# Antibody Fv mutations against UPF0102 protein A2570_01240

Target, UPF0102 protein A2570_01240: MISETGKIGEGLAVDYLKSEGFKILEKNFRTKFGELDIVCKKGKLLVFVEVKAAVSGPLTHDCKSVGNEVFQPEQHFTKQKITRLKRAAEIFLIKNKLPSDTEQRLDLAALDLDEEKKLLNLRYYENVTG

Starting Fv, with heavy (HC) and light (LC) chains each numbered sequentially: VH: QVQLQQPGTDLVKPGASVKLSCKASGYKFSWGEMHWVKQRPGQGLEWIGNIETSIDEINQNEKFKNKATLTVDKSSSTAYMHLSSLTSEDSAVYYCAIFHLLILYWGQGTTLTVSS VL: DIVMTQSQKFMSTSVGDRVSVTCKASQNIDGFVAWYQQKPGQSPKALIYSDDLQLSGVPDRFTGSGSGTDFTLTISDVQSEDLTEYFCEQASLDHFTFGGGTKLEIK

This is the structural model for those sequences.
């Protein structure tokens, strides 16, 4: 079950990816190892996009965050999380009969939304494993 | 498609060390998981450990933590396993294997003989 | 650590029979169980996943099933080349383990 903020974030990430020339193949692909938020491709490159959406209040980055905290992709991708996502990606390849040498990439879309769930900022991180 | 090249044999003396190699091709090495497995004659398969090359994570069977050291050279797509303080119990076939598409693709193995 | 147990080290069968090789995990498996065939003097070869995900080039007579702690490799219409050894394998995120093996022999 995806939260309302998560659903809105995924929709916005899909719009961004389409505007950047990606073709969306699948959303919310569930496996034993976890869920792939967005599966897309650009040419022969298969990209798995994780979406992180959070609501930012008027004081979120000033008062709700202590000190100089900054979003860092590494803090959202534990080694276990990355391994689970890679396993889920491989199930996608098998079920869709894609070549075993398909080039793959894991990306992150981090979205800040206002209290009305409108997009304030989108930060896109390519190749978060490498 | 995935190919793993291992030397066929190695003969070493007790107490010595050895570094076994495994060269991979037909596979995106930077995304992969390289595994090492021990098999003594007439025995089953013992998992030694792996390296997840995309995140430089090493996982090892506790039994082998003081015996085996796993490394990779990404530029040559080659994995290495260093075995130390060899005894006759280390005489075995050592396989490298790539975990890809949820299965292991195996090399042909290196037969290590520890004999004086 | 998850221990994978193949309780029968040897099983007798005949060409044309249906045989089932079993593997039991010491706790519920949160990943896949895979099955491997190993002929004498050769490295293991992957046969099938525990679910219906079948490898290309593997005969249809090999099927895998099971969940939780109990997993089965079924060989329908056994052929003479199938009279060899089979291992189950579990792949957790940080640890892999193999069953002890089951050798299929002529009855």
């Amino acid at each position: 079950m995806i939260s309302e903020t998560g659903k809105i974030g995924e929709g916005l990430a899909v719009d961004y990816l389409k505007s950047e020339g990606f073709k969306i193949l699948e959303k919310n692909f569930r496996t034993k190892f976890g869920e792939l938020d967005i599966v897309c491709k650009k040419g022969k490159l298969l990209v798995f996009v994780e979406v992180k959406a959070a609501v930012s209040g008027p004081l979120t980055h000033d008062c709700k965050s202590v000190g100089n905290e900054v979003f860092q992709p590494e803090q959202h991708f534990t080694k276990q999380k990355i391994t689970r996502l890679k396993r889920a990606a491989e199930i996608f390849l098998i079920k869709n009969k894609l070549p075993s040498d398909t080039e793959q990439r894991l990306d992150l879309a981090a979205l800040d939304l206002d209290e009305e769930k409108k997009l304030l900022n989108l930060r896109y991180y390519e190749n978060v494993t490498g | 498609q995935v190919q793993l090249q291992q030397p066929g044999t190695d003969l070493v003396k007790p107490g010595a060390s050895v570094k076994l190699s495994c060269k991979a091709s037909g596979y995106k090495f930077s995304w992969g998981e390289m595994h090492w497995v021990k098999q003594r004659p007439g025995q089953g398969l013992e998992w030694i450990g792996n390296i997840e090359t995309s995140i430089d994570e090493i996982n090892q069977n506790e039994k082998f933590k003081n015996k085996a050291t796993l490394t990779v050279d990404k530029s040559s797509s080659t994995a290495y396993m260093h075995l130390s303080s060899l005894t006759s119990e280390d005489s075995a076939v050592y396989y490298c294997a790539i975990f890809h598409l949820l299965i292991l693709y195996w090399g042909q193995g290196t037969t290590l003989t520890v004999s004086s | 650590d998850i221990v994978m147990t193949q309780s029968q080290k040897f099983m007798s069968t005949s060409v044309g029979d249906r045989v089932s090789v079993t593997c039991k995990a010491s706790q519920n498996i949160d990943g896949f169980v895979a099955w491997y065939q190993q002929k004498p003097g050769q490295s293991p070869k992957a046969l099938i996943y525990s679910d219906d995900l079948q490898l290309s080039g593997v005969p249809d007579r090999f099927t895998g099933s099971g969940s939780g702690t109990d997993f089965t490799l079924t060989i329908s219409d056994v052929q003479s080349e199938d009279l060899t050894e089979y291992f189950c394998e579990q792949a957790s995120l940080d640890h892999f383990t193999f069953g002890g093996g089951t050798k299929l022999e002529i009855k």

All structures and binding outcomes here were predicted computationally, and none was measured in an experiment.

## HC CDR1 and the CDR3 loops

The first mutant combined HC W31S, L101H and L102Y with LC L93Q, and predicted binding was greatly reduced. HC W31 had rested against target K86 and Q104, both HC leucines against target I94, and LC L93 against target T83 and R84. The mutant could not be placed reliably, possibly because so much nonpolar surface turned polar at once.

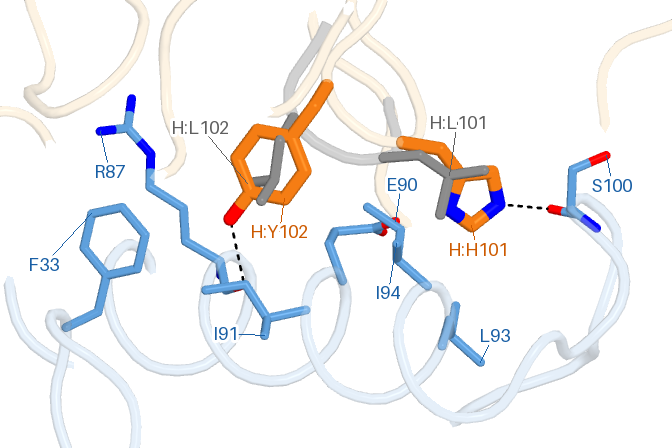
HC L102Y and L101H near target E90, I91 and I94, with old side chains gray, new ones orange and target residues blue. Dashes in these pictures mark polar contacts in a single prediction; the text follows the consensus of the predictions, so the two can differ.

HC W31H with LC Y49Q left predicted binding essentially unchanged, so the starting design remained the baseline. The histidine only grazed target K86, without tryptophan's backbone hydrogen bond or its contact with target Q104. The glutamine kept little of tyrosine's contact with target I94. Neither large ring seemed indispensable.

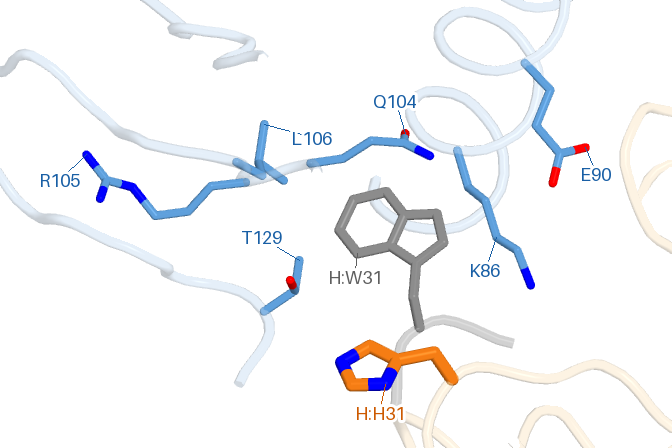
HC W31H beside target K86, Q104 and R105.

## HC CDR2 and the LC loops

With HC S54L plus LC F32V, Q54R and S92G, computed binding went up, and all four entered the baseline. HC L54 traded serine's hydrogen bond to target K86 for packing against target T129. LC G92 made a backbone hydrogen bond to target R87, which serine had hardly reached. LC V32 kept target K32 and F33 but lost I91, while LC position 54 still had no stable contact. The new packing and hydrogen bond may have helped, though neither was isolated.

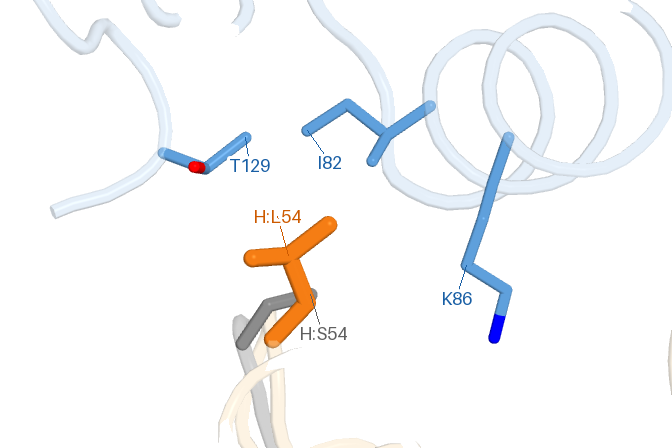
HC S54L with target I82, K86 and T129.

HC F99D with LC G92K was predicted to diminish binding severely. Both original residues had engaged target R87, and no dependable complex emerged without them. Lysine beside arginine could be repulsive, and aspartate cannot supply a ring's packing surface.

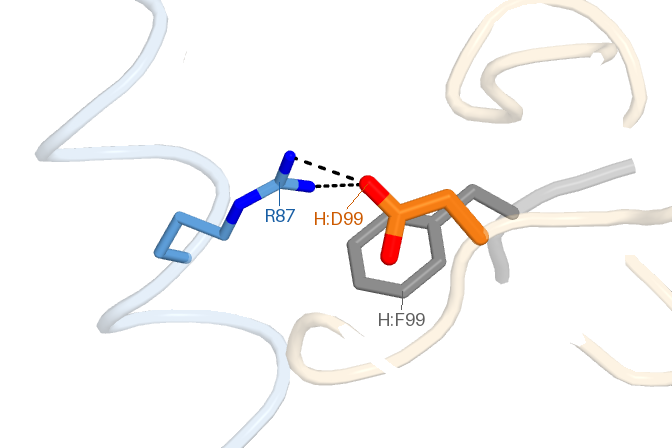
HC F99D next to target R87.

LC G31L, V32T, D51N and F96L together ranked lower than the baseline. LC L31 and T32 lay against target F33, but target K32 lost its hydrogen bond from the LC G31 backbone, its packing with LC V32 and its salt bridge with LC D51. Leaving that lysine unpartnered plausibly hurt, though HC E52 also let go of target T83.

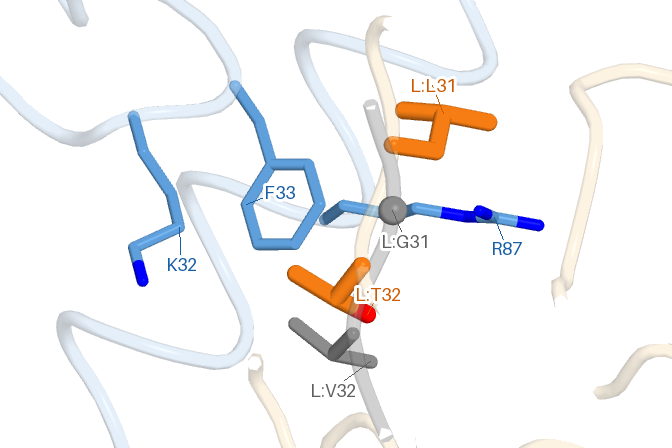
LC G31L and V32T near target K32 and F33.

Pairing HC I55W with LC F96L sent computed binding far down. Tryptophan met target K79 and I82 just as isoleucine had, while LC position 96 lost a faint contact with target R87. HC E52 again separated from target T83, perhaps an indirect effect of the shared LC F96L. The contacts do not explain the larger drop.

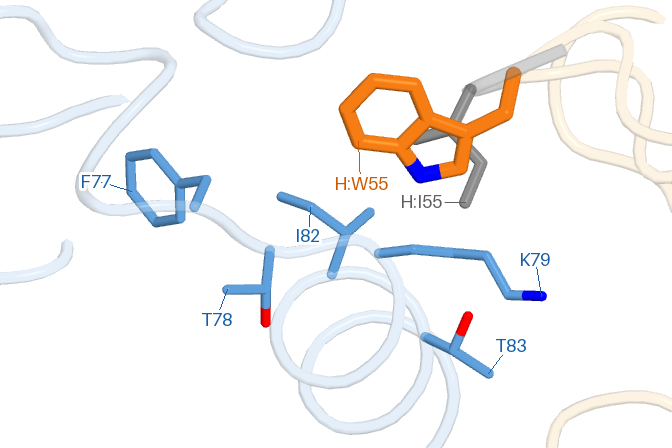
HC I55W beside target K79, I82 and T83.

Predicted binding was reduced by HC E52D with LC G31E, V32S and L93F. The shorter HC D52 left target T83 for a salt bridge with K86, and LC F93 kept leucine's partners. LC E31 met target F33 instead of bonding to K32, which LC S32 only brushed. A looser hold on that lysine may have contributed, as may HC CDR3's lost contacts with target S100.

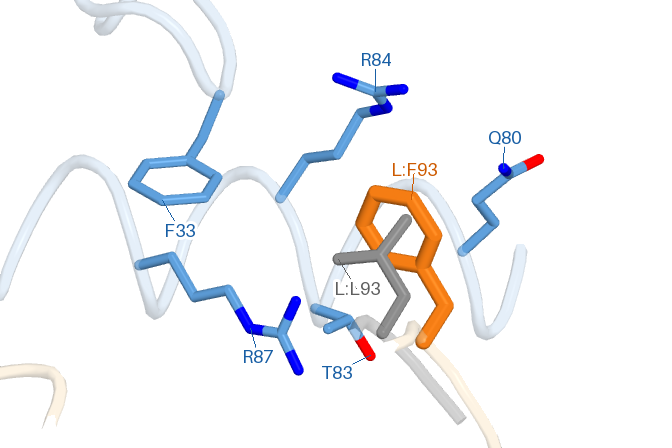
LC L93F among target Q80, T83 and R84.

## The HC loops along the target helix

The mutant carrying HC G32T, L54V, I55V and L102I ranked far lower. HC G32 had lacked a stable contact, while the other three had covered target T129, K79, I82, I91 and I94. No trustworthy arrangement was found, so the cause is unclear, although added beta-branching can restrict loop shape.

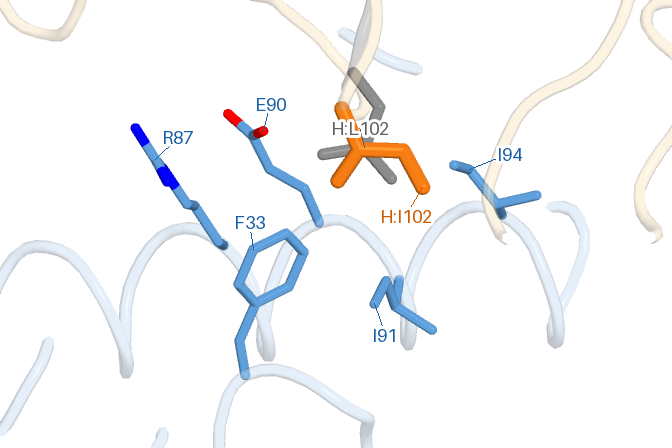
HC L102I near target I91 and I94.

HC G32T, F99N and L101M with LC G92F also cut predicted binding sharply. These replaced two partners of target R87, along with a leucine that had lain across target E90, L93, I94 and S100. The new complex was too uncertain to read, but disruption around target R87 is one candidate explanation.

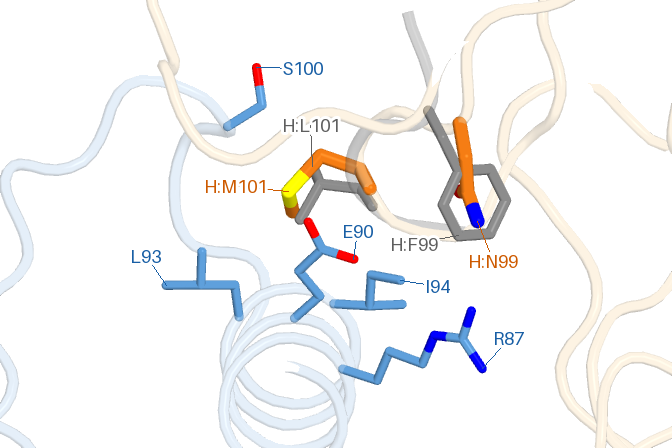
HC L101M and F99N with target R87, E90 and I94.

Computed binding held steady with HC G32S and H100P, which were not kept. HC S32, like glycine, found no lasting partner. Proline gave up histidine's hydrogen bond to the target S100 backbone and only skimmed target E90. New backbone hydrogen bonds, from HC G26 to target S100 and LC L93 to target R87, may have compensated.

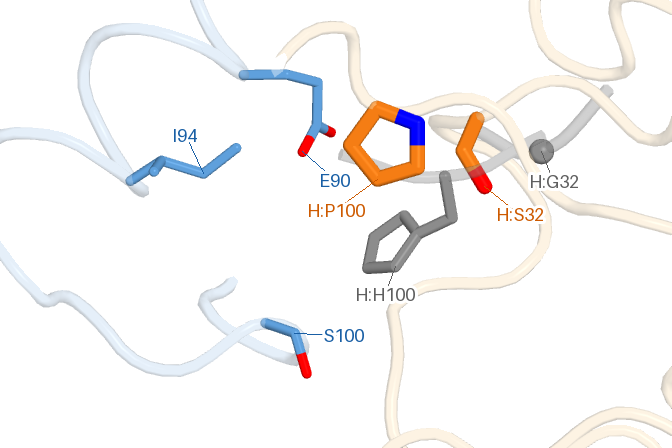
HC H100P and G32S near target E90, I94 and S100.

HC L54S with HC L102F ranked about level, leaving the baseline in place. Serine regained its hydrogen bond to target K86, and phenylalanine reached beyond target I91 and I94 to F33, R87 and E90. However, HC E33 lost its salt bridge to target K86, possibly offsetting the broader packing.

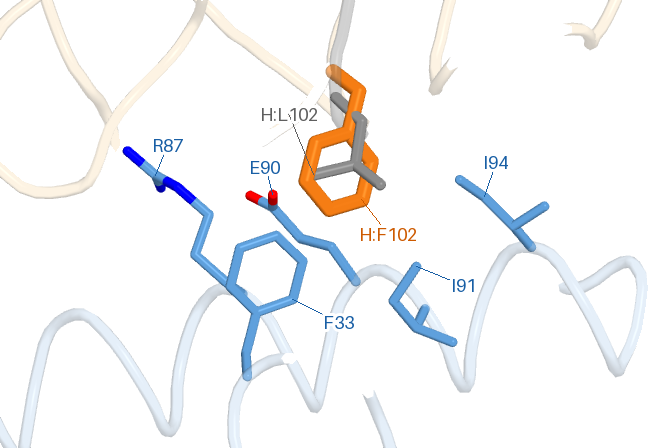
HC L102F among target F33, R87, E90, I91 and I94.

HC E52I with HC H100P was predicted to boost binding, and both joined the baseline. Isoleucine dropped glutamate's hydrogen bond to target T83 but nestled against T83 and K86, whose methyl group and long carbon chain suit a nonpolar neighbor. Proline left target S100 for E90, and HC Y27 took up contact with target S100. Since HC H100P had earlier been part of a neutral pair, HC E52I is the likelier contributor, though it was never tested alone.

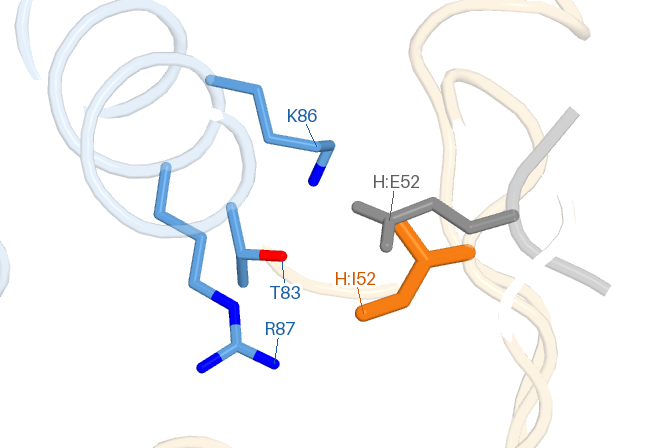
HC E52I beside target T83, K86 and R87.

Computed binding dropped steeply with HC L54V, I55P and P100L plus LC G92D. Much local contact survived: HC V54 still met target T129, HC P55 met target K79 and I82, and LC D92 kept the backbone bond to target R87. HC L100 scarcely reached target E90, however, and HC K28 lost its salt bridge to target E103. Other HC CDR1 contacts also disappeared, suggesting a wider shift.

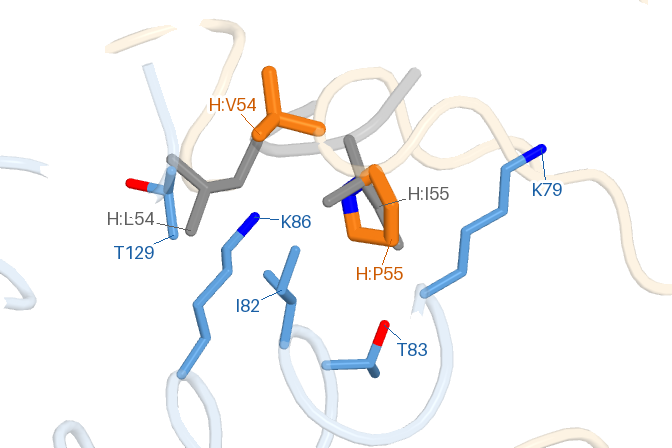
HC I55P and L54V with target K79, I82, K86 and T129.

## The center and edges of the interface

HC E33D and F99L made no real difference to predicted binding and were not retained. Aspartate preserved the salt bridges to target K86 and R87, despite sitting near the similarly charged target E90. Leucine lost phenylalanine's contact with target R87, so that ring appeared dispensable here.

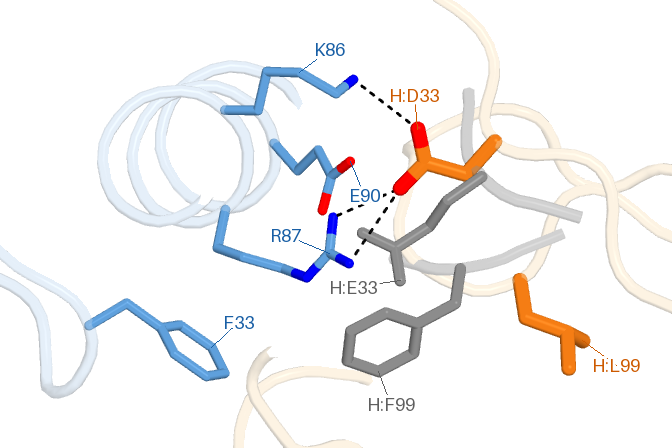
HC E33D and F99L near target K86, R87 and E90.

Combining HC Y27K, I55K and F99L with LC Y49P strongly reduced predicted binding. HC K27 lost tyrosine's contact with target S100, and HC K55 kept target I82 but not K79, perhaps through charge repulsion. LC P49 met target I94 instead of F33 and I91. The salt bridge from HC K28 to target E103 disappeared again.

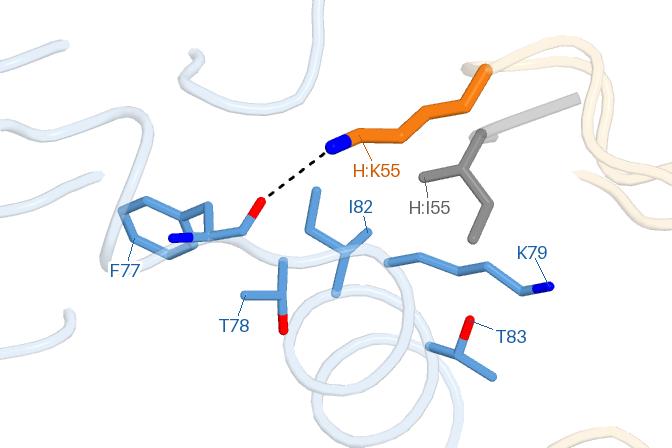
HC I55K beside target K79 and I82.

With HC L102N and LC L93Y, predicted binding was about the same, and the baseline stood. HC L102 had only marginal contacts by this point, so asparagine probably had little to lose. Tyrosine gave up target R84 but preserved leucine's contacts with target Q80 and T83 and its backbone bond to R87.

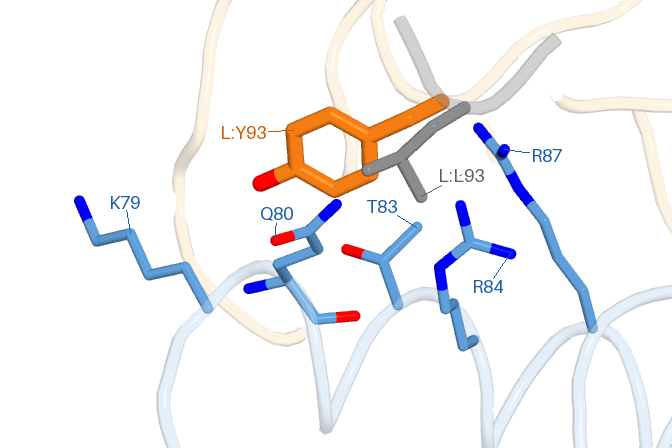
LC L93Y among target Q80, T83, R84 and R87.

HC E33S with LC A91I ranked far below the baseline. Serine replaced the salt bridges to target K86 and R87 with a hydrogen bond to K86, while LC position 91 stayed in glancing contact with target F33. The lost charge is the likeliest cause, although the bulkier isoleucine cannot be excluded.

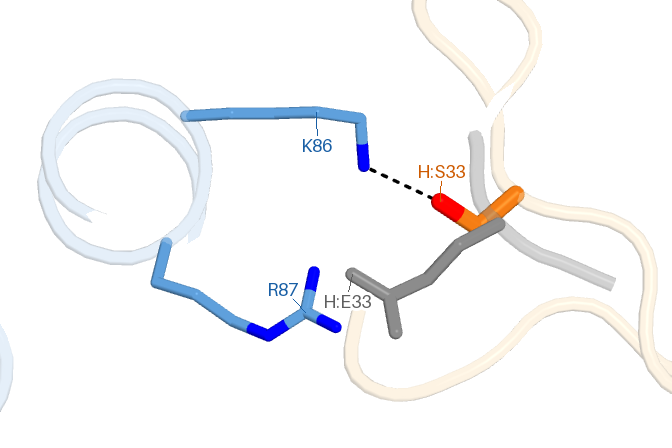
HC E33S facing target K86 and R87.

## The whole interface

The best design carried HC E52I, S54L and H100P with LC F32V, Q54R and S92G. It ranked far higher than the start, and its interface was predicted with moderate confidence.

Final sequence: VH: QVQLQQPGTDLVKPGASVKLSCKASGYKFSWGEMHWVKQRPGQGLEWIGNIITLIDEINQNEKFKNKATLTVDKSSSTAYMHLSSLTSEDSAVYYCAIFPLLILYWGQGTTLTVSS VL: DIVMTQSQKFMSTSVGDRVSVTCKASQNIDGVVAWYQQKPGQSPKALIYSDDLRLSGVPDRFTGSGSGTDFTLTISDVQSEDLTEYFCEQAGLDHFTFGGGTKLEIK

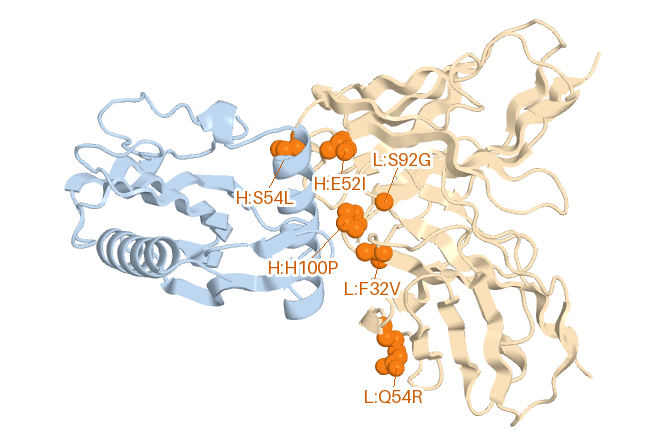
The final complex, with the target pale blue, the binder pale orange and side chains that differ from the start as orange spheres.

The predictions favor an acidic residue at HC 33, either glutamate or aspartate, facing target K86 and R87. Nearby, they favor aliphatic side chains at HC 52 and 55 against target K79, I82, T83 and K86, with HC L54 reaching target T129. Glycine at LC 92 offers its backbone to target R87. At the edges, the favored design pairs HC K28 with target E103, and LC V32 and D51 with target K32. HC 31 and 102 and LC 93 appear more forgiving, as each accepted a substitution in some combination.

The predictions argue against removing the HC 33 charge, stripping target K32 of its partners, placing large or charged residues at LC 92, or replacing HC I55. All of these were tested alongside other mutations, so the preference at any single position remains an inference.